The starting design is a nanobody (VHH) of 121 residues, directed against an OB-fold domain-containing protein from Halopseudomonas xinjiangensis. Numbering runs sequentially along each chain rather than following an antibody scheme.

Target: MPIRPDAEYQEHLKQGQFKLQRSRASGGYLFYPRVLEPATGNTDLEWTDASGLGTIYSVTIIRPKPPAEPYNVALVELDEGPRMMTRIDGIPVDQIRIGTRVKVLITSNEDQHFVVFEPIDNKVQKTP

Starting design: QVQLQESGGGLEQPGGSLRLSCATSGVLDFIFEMGWYRQAPGKQRELVATFILFFRKIYADFVEGRFTISRDNAKNTVYLQMNGLRPEDTAVYYCHAADMYGRDGREAAYWGQGTQVTVSS

In silico complex, binder last:
């Protein structure tokens, strides 16, 4: 059977596991699932548990023609190094800020699993 | 650095069906939107259906449930199944991809060459 890194990632997510590939040659982490490390050509990659923690690096708000609702597209810089293109949940689109600390949430749509990111503190603090 | 190739257009009768395919290649790491637009003669290009991140689908109102967007990740191919075709669906259909370079897809968009769909009146 051919090796399918994207299918392996999907299967890990279905099991509730957020994993990244790590190069045994460089020690670096990778995302998008790959058969080789682009910088070195190294194929010795292993799936490694990832923290799920990151920081919003950039965000774009896309405003399609009504009745479609605005949505965000963000890059999250994972603590392990890679930047992931993703969606930020739990923050209104006009309040999403670069530099916000976020955590991974594994979710699904139509039986496809993926990750989104939400603020580490996703509750509004009440002040008396 | 993204390449898009459409196929599957043609001539159909009202009520007929066509399936459009868009083969994709290149570096897709930052593509957040991929789908279909169309342009009829004398009209502006308009959204038909698109995937946005994480398998979420957006359809234009005029689709009215007649078209379905789908994808085959193993083949890097996005499909548009078009049922219940009408003469007003006559247009060139373009595959479109948008990336994350700080735009809403206008300046960092990739387009195929288009495939003609003609529905007889």
């Amino acid at each position: 059977m051919p090796i399918r890194p994207d299918a392996e990632y999907q299967e890990h997510l279905k099991q509730g596991q957020f994993k990244l590939q790590r190069s045994r040659a460089s020690g670096g982490y990778l995302f998008y699932p790959r058969v080789l490390e682009p910088a070195t050509g190294n194929t010795d990659l292993e799936w490694t548990d990832a923290s799920g923690l990151g920081t919003i690096y950039s965000v774009t708000i896309i405003r399609p023609k009504p009745p479609a609702e605005p949505y965000n597209v963000a890059l999250v810089e994972l603590d392990e190094g890679p930047r992931m293109m993703t969606r930020i949940d739990g923050i209104p689109v006009d309040q999403i800020r670069i530099g916000t600390r976020v955590k991974v949430l594994i979710t699904s749509n139509e039986d496809q699993h993926f990750v989104v990111f939400e603020p580490i503190d996703n509750k509004v603090q009440k002040t008396p | 650095q993204v390449q898009l190739q459409e196929s599957g257009g043609g001539l159909e009768q009202p009520g007929g069906s066509l399936r459009l395919s868009c083969a994709t290649s290149g570096v897709l790491d930052f593509i957040f939107e991929m789908g279909w637009y169309r342009q009829a003669p004398g009209k502006q290009r308009e959204l038909v259906a698109t995937f946005i991140l994480f398998f979420r689908k957006i359809y234009a109102d005029f689709v009215e449930g007649r078209f379905t967007i789908s994808r085959d990740n193993a083949k890097n191919t996005v499909y548009l199944q078009m049922n219940g075709l009408r003469p007003e669906d006559t247009a060139v259909y373009y595959c479109h991809a948008a990336d994350m370079y700080g735009r809403d897809g206008r300046e960092a968009a990739y387009w195929g060459q288009g495939t003609q769909v003609t529905v007889s009146s």

The binder lies across the target's strands and makes mostly hydrophobic contact. From CDR1, F30 meets target L75, F32 covers I62, V73 and M85, and D29 forms a salt bridge with R34. CDR2 spreads I52, L53, F54 and F55 over a surface running from target Y71 to F114 and V116, while CDR3 contributes M100. All structures and outcomes described here come from computational prediction of the interface, not from measurement. Each mutant is compared with the working design, the best found up to that point.

With E33->R in CDR1, the binder is predicted to bind less avidly. E33 only grazes target Y71, and the mutant has no reliable pose, so the contacts leave the loss unexplained. The starting design stays.

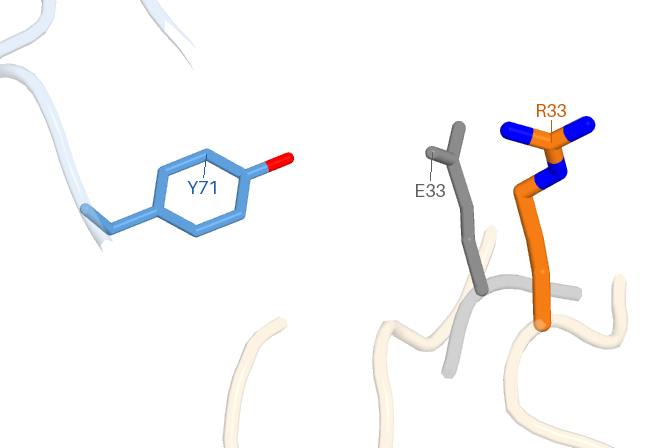
E33->R is shown with target Y71, the old side chain in gray, the new in orange and the target's residues in blue. Each close-up shows one of several predicted models, with close polar atoms joined by dashes; the text goes by what most predictions agree on, which may be fewer bonds.

The CDR2 pair F54->K and F55->S seemingly lowers the computed affinity and is dropped. F54 rests against target T86, R87, F114 and V116, and F55 against Q112 and F114. The mutant cannot be placed with confidence. Polar residues plausibly suit this largely hydrophobic patch poorly, though the two effects cannot be separated.

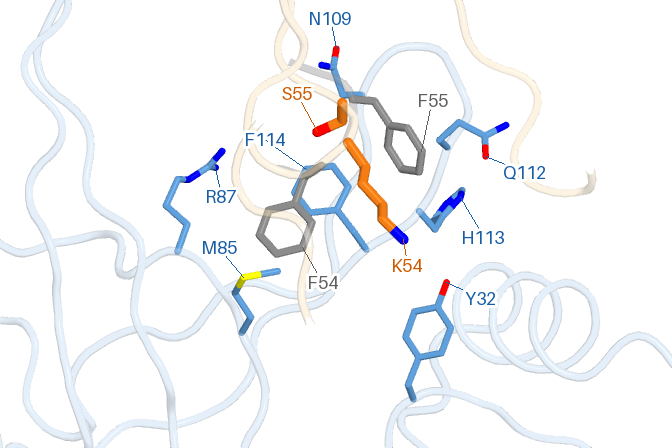
F54->K and F55->S are laid onto the earlier pose, near target R87, N109, Q112 and F114.

I58->E, also in CDR2, is predicted to be worse than the working design, which stands. I58 merely brushes target Y71, and the position of the glutamate is uncertain. So light a contact does little to account for the result.

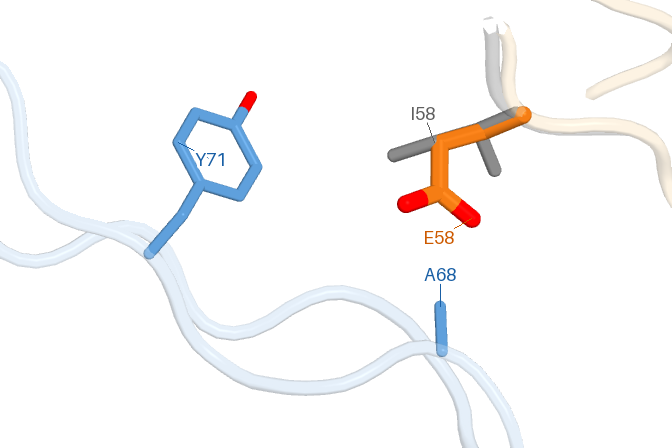
I58->E is laid onto the earlier pose, beside target A68 and Y71.

For M100->I with R103->E in CDR3, the prediction is better binding, and both are carried forward. I100 keeps the methionine's contacts with target V73, A74 and L75 but gives up M85. Position 103 has no steady partner before or after. A more rigid aliphatic side chain may suit the strand surface, or the charge reversal may help indirectly, but neither is tested alone.

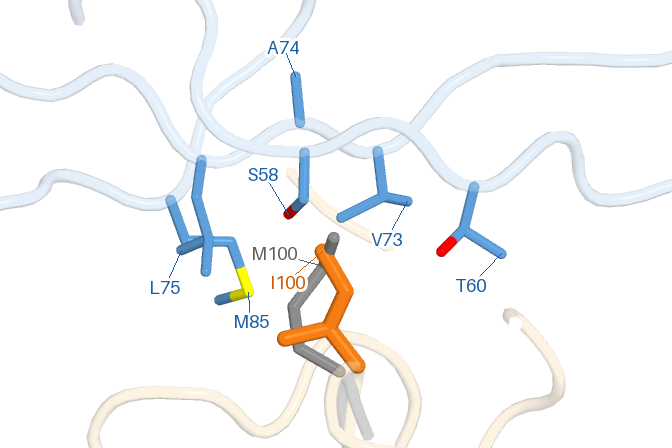
M100->I is shown against target V73, A74, L75 and M85.

If the binder is given I31->V in CDR1 and Y101->F in CDR3, it is expected to bind worse. I31 lightly touches target M85, and Y101 leans on L75. The replacements remove only a methylene and a hydroxyl, yet no dependable pose emerges. The cause is unclear, and neither is kept.

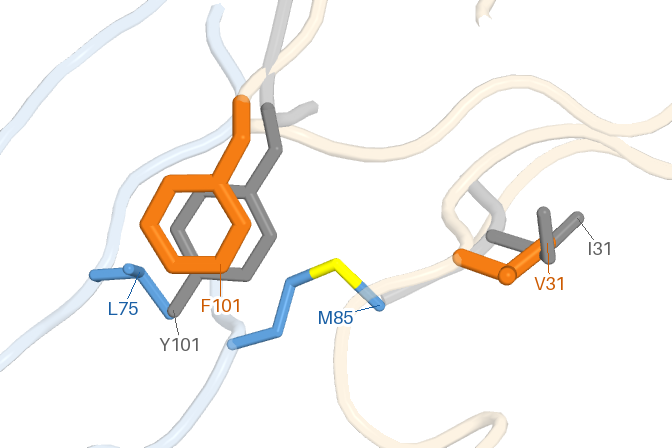
I31->V and Y101->F are shown with target M85 and L75.

F54->I is predicted to make a poorer binder and is set aside. F54 lies against target T86, R87, F114 and V116, and its backbone hydrogen-bonds to N109. The mutant's placement is uncertain. Since isoleucine is also hydrophobic, the site probably needs the breadth or flatness of the ring.

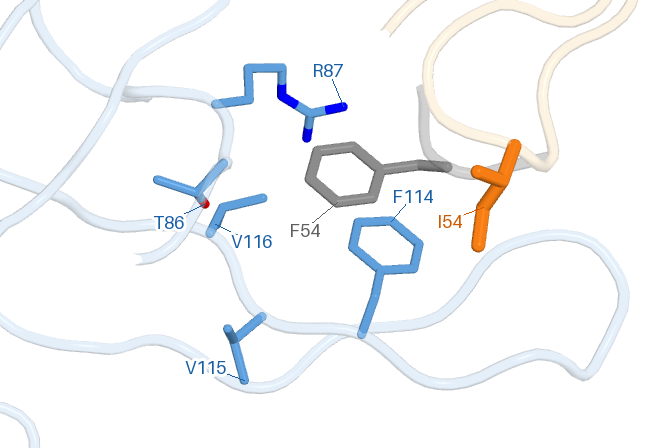
F54->I is laid onto the earlier pose, among target T86, R87, F114 and V116.

With I100->Y, the modelled binder holds the target far less avidly, so isoleucine stays. I100 fits against target V73, A74 and L75, whereas the tyrosine mutant finds no trustworthy pose. A site that accepts methionine and isoleucine may have too little room for a rigid ring with a polar tip.

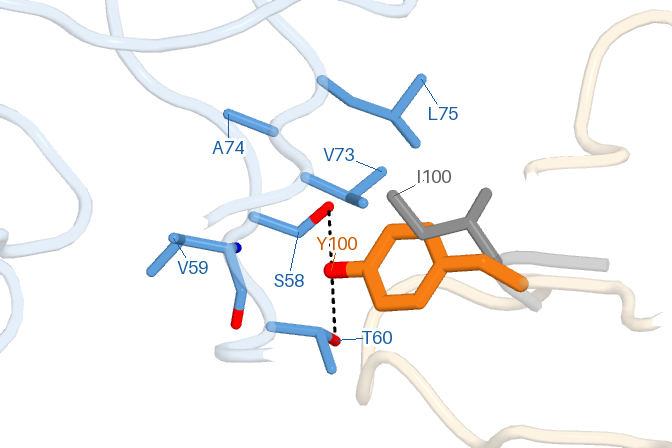
I100->Y is shown with target T60, V73, A74 and L75.

E107->V in CDR3 appears to raise the predicted affinity and enters the working design. The glutamate has no lasting contact, while valine just reaches target T60 and I62. Elsewhere, binder F30 gains target M85, I100 gains T60, and E103 forms a hydrogen bond with Y57. Removing a charge beside this weakly polar surface may let the loop settle closer.

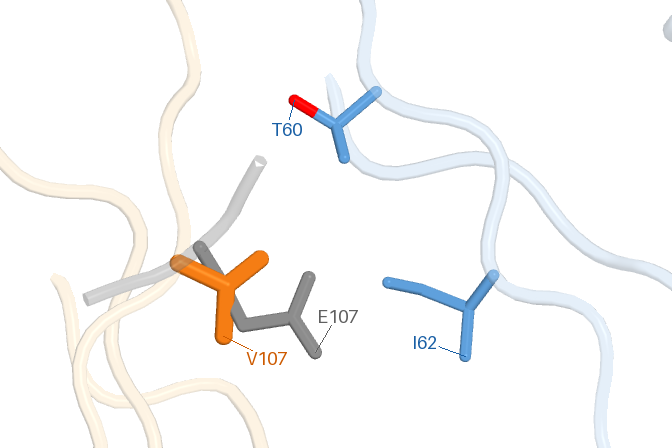
E107->V is shown beside target T60 and I62.

G102->Y is computed to improve on the working design and is adopted. Glycine makes no steady contact, but tyrosine lies against target R83 and hydrogen-bonds with it, using both its own backbone and that of the arginine. Binder I100 shifts from target T60 to L75 and M85, and E103 trades its side-chain contacts with Y57 for a backbone hydrogen bond. The ring seems to supply missing surface, and replacing glycine may also stiffen CDR3.

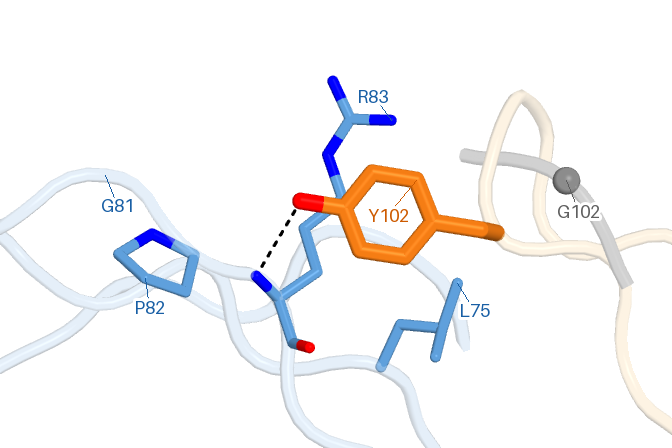
G102->Y is shown with target L75, P82 and R83, the old binder laid onto the new pose.

For Y102->W with E103->Y, the prediction is far worse binding, and both are discarded. W102 still rests on target R83 and keeps its own backbone hydrogen bond, but loses the bond to the arginine's backbone. Y103 retains the backbone bonds to Y57 and R83. The lost bond, extra bulk or missing negative charge could contribute, although the contacts change little for so large a decline.

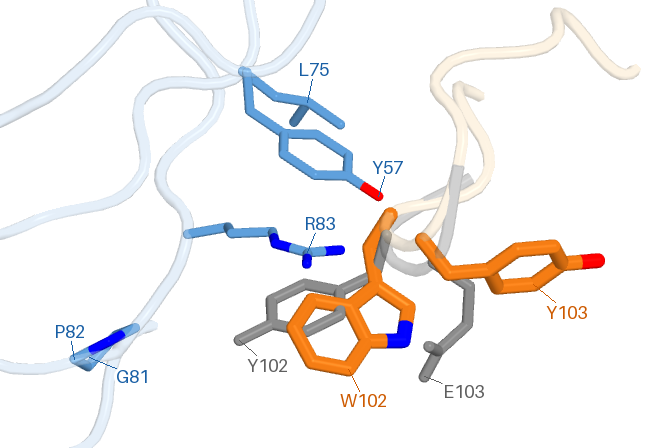
Y102->W and E103->Y are shown near target Y57, L75 and R83.

Given F30->S in CDR1 and Y101->D in CDR3, the binder is expected to bind better, and both are retained. F30 presses against target Y32, L75 and M85, whereas serine only skims Y32 and M85. Position 101 touches L75 faintly in either form. Binder Y102 gains L75 while losing its bond to the R83 backbone. Removing the two rings may give Y102 room to settle, but neither replacement can be credited alone.

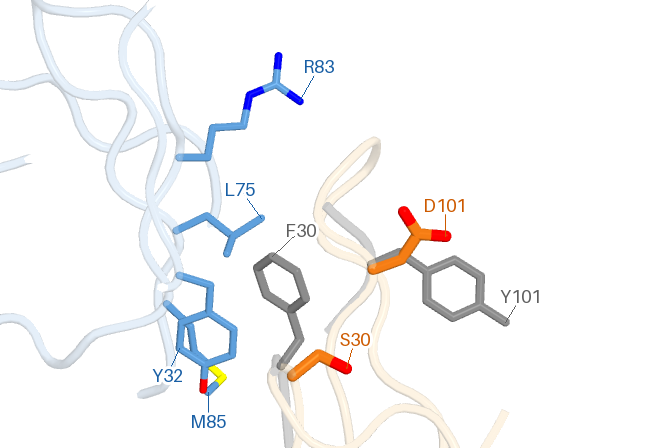
F30->S and Y101->D are shown with target Y32, L75, R83 and M85.

E33->R with the CDR3 replacement D104->T is predicted to be on par with the working design, which is unchanged. E33 now hydrogen-bonds to target Y71, and arginine exchanges that bond for glancing contact with I62 and Y71. Position 104 stays at the fringe of Y57, and framework D61 loses target P67. These contacts appear to count for little.

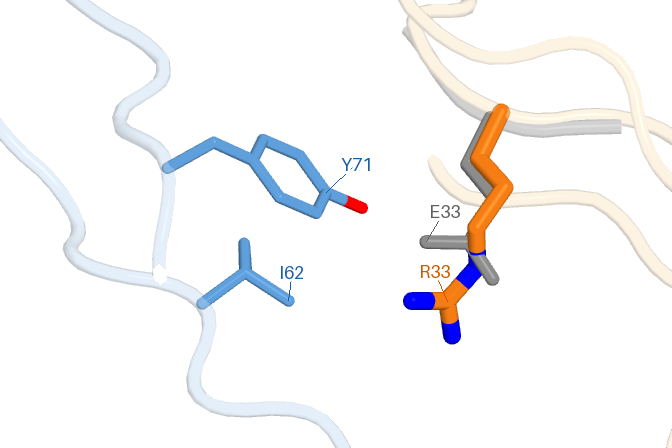
E33->R is shown with target I62 and Y71.

With F55->N, the binder is expected to bind much as before, and phenylalanine stays. F55 lies against target Q112 and makes a backbone hydrogen bond to N109. Asparagine only brushes E110, and binder F54 loses T86. The ring at 55 thus seems dispensable here, which suggests that the earlier loss with F54->K and F55->S owes more to position 54.

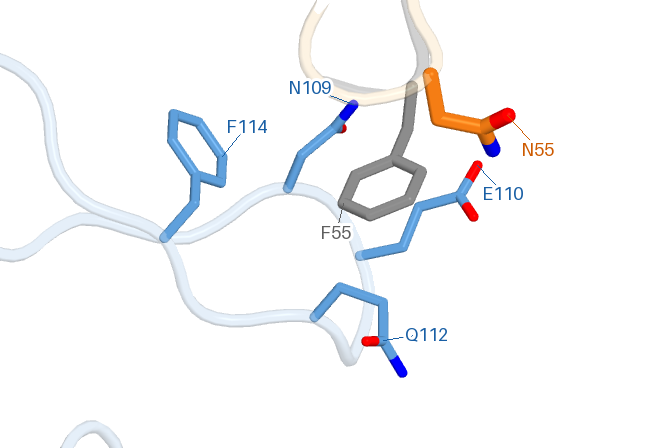
F55->N is shown with target N109, E110, Q112 and F114.

E33->R alone seemingly leaves the computed affinity the same and is not adopted. The hydrogen bond to target Y71 again gives way to light contact with I62 and Y71. The same replacement is unfavorable in the starting design, so the interface may now be secure enough elsewhere to absorb it.

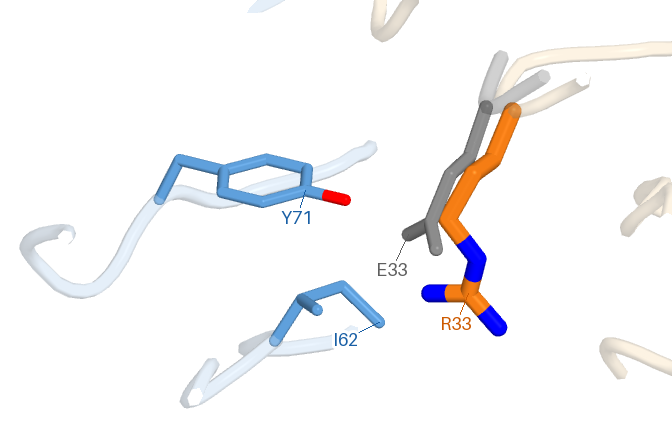
E33->R on its own is shown beside target I62 and Y71.

I100->W with Y102->M is predicted to be far worse than the working design, which remains. I100 contacts target L75 and M85, while Y102 spans L75, R83, M84 and M85. The mutant cannot be positioned reliably. Crowding at 100 would agree with the tyrosine result there, but losing the ring at 102 may matter as much.

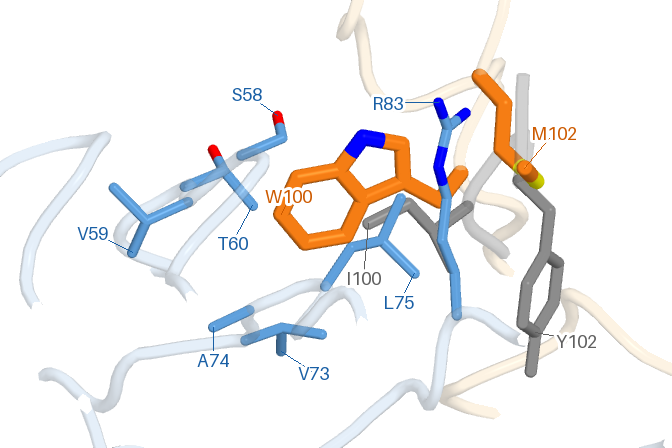
I100->W and Y102->M are shown near target V73, A74, L75 and R83.

For L28->I in CDR1 with I58->E, the prediction is no real difference, and neither is kept. Position 28 has no stable contact in either form, and glutamate gives up the faint contacts of I58 with target P64, A68 and Y71. Binder F55 gains target F114 as D61 loses P67. The earlier penalty for I58->E thus seems to depend on the surrounding sequence.

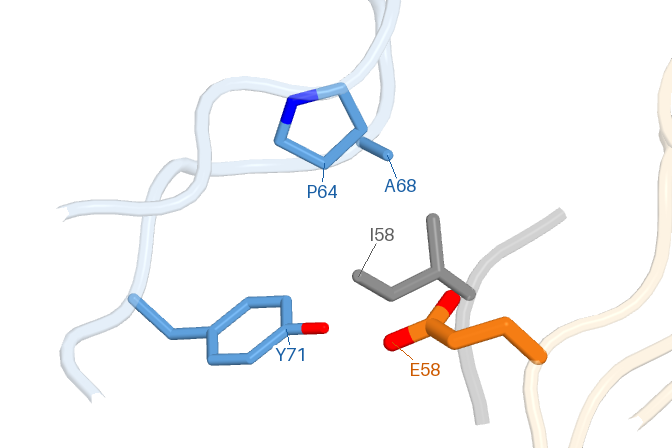
I58->E is shown with target P64, A68 and Y71.

If given D29->S, the binder is expected to bind no differently, so aspartate stays. Serine still lies against target Y32, though the backbone hydrogen bond to it disappears. The original salt bridge to R34 is already absent from the working design, which may be why the charge is expendable.

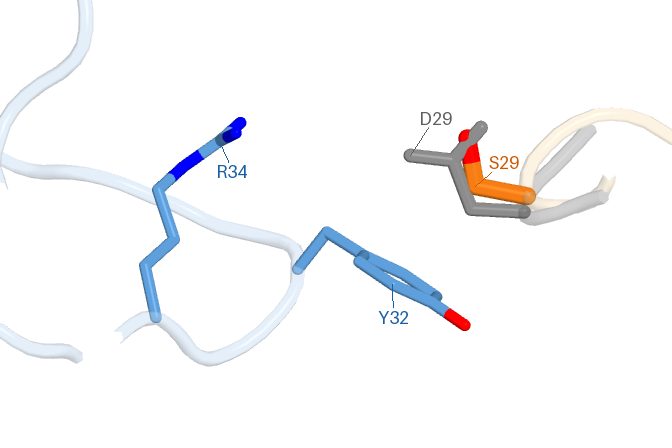
D29->S is shown with target Y32 and R34.

D101->N is predicted to give a comparable binder and is not taken up. Both side chains only graze target L75, and binder F55 gains F114. The negative charge at 101 is therefore unlikely to explain the earlier gain from F30->S with Y101->D.

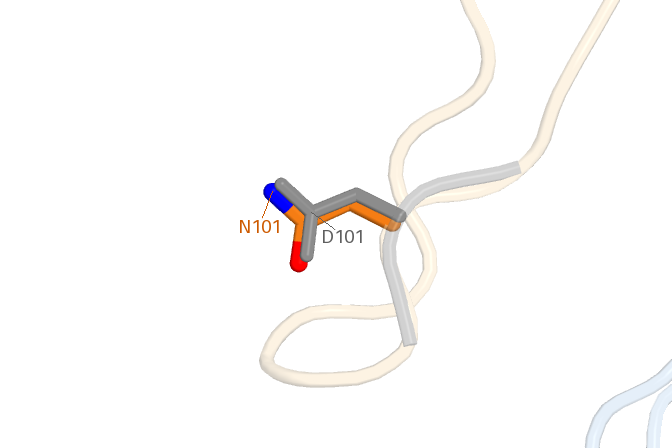
D101->N is shown with no target residue close enough to be drawn.

The best design overall carries F30->S, M100->I, Y101->D, G102->Y, R103->E and E107->V. It is predicted to bind far better than the start, with a confidently modelled interface.

Final design: QVQLQESGGGLEQPGGSLRLSCATSGVLDSIFEMGWYRQAPGKQRELVATFILFFRKIYADFVEGRFTISRDNAKNTVYLQMNGLRPEDTAVYYCHAADIDYEDGRVAAYWGQGTQVTVSS

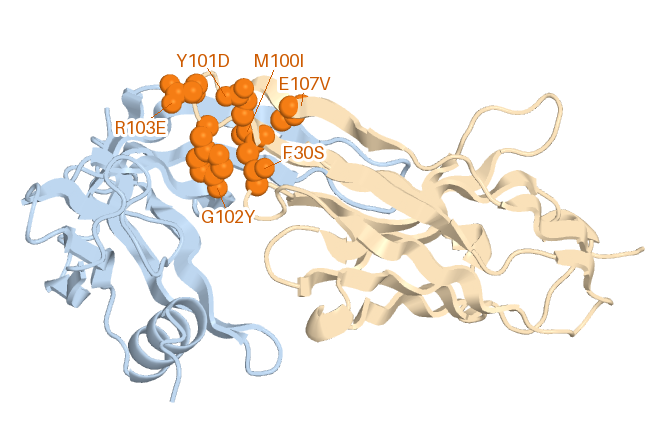
The final complex is shown with the target in pale blue, the binder in pale orange and the side chains that differ from the start as orange spheres.

For this target, the predictions favor hydrophobic coverage of the strands, supported by backbone hydrogen bonds. In CDR2, position 54 is best served by phenylalanine against target T86, R87, F114 and V116. In CDR3, they favor an aliphatic residue at 100 against L75 and M85, tyrosine at 102 along R83 to M85, and valine rather than glutamate at 107 beside T60. Binder E103 bonds to Y57 and R83 through its backbone, so the value of its charge is unresolved. Binder F32, I52 and L53 provide further nonpolar contact, but are never varied.

The periphery appears more forgiving. Once the central contacts are in place, the polar replacements tried at 29, 33, 55, 58, 101 and 104 make little predicted difference, and small polar residues at 30 and 101 are together preferred to rings. The predictions argue against removing the ring at 54, placing a bulky aromatic at 100, or enlarging 102 and 103 together.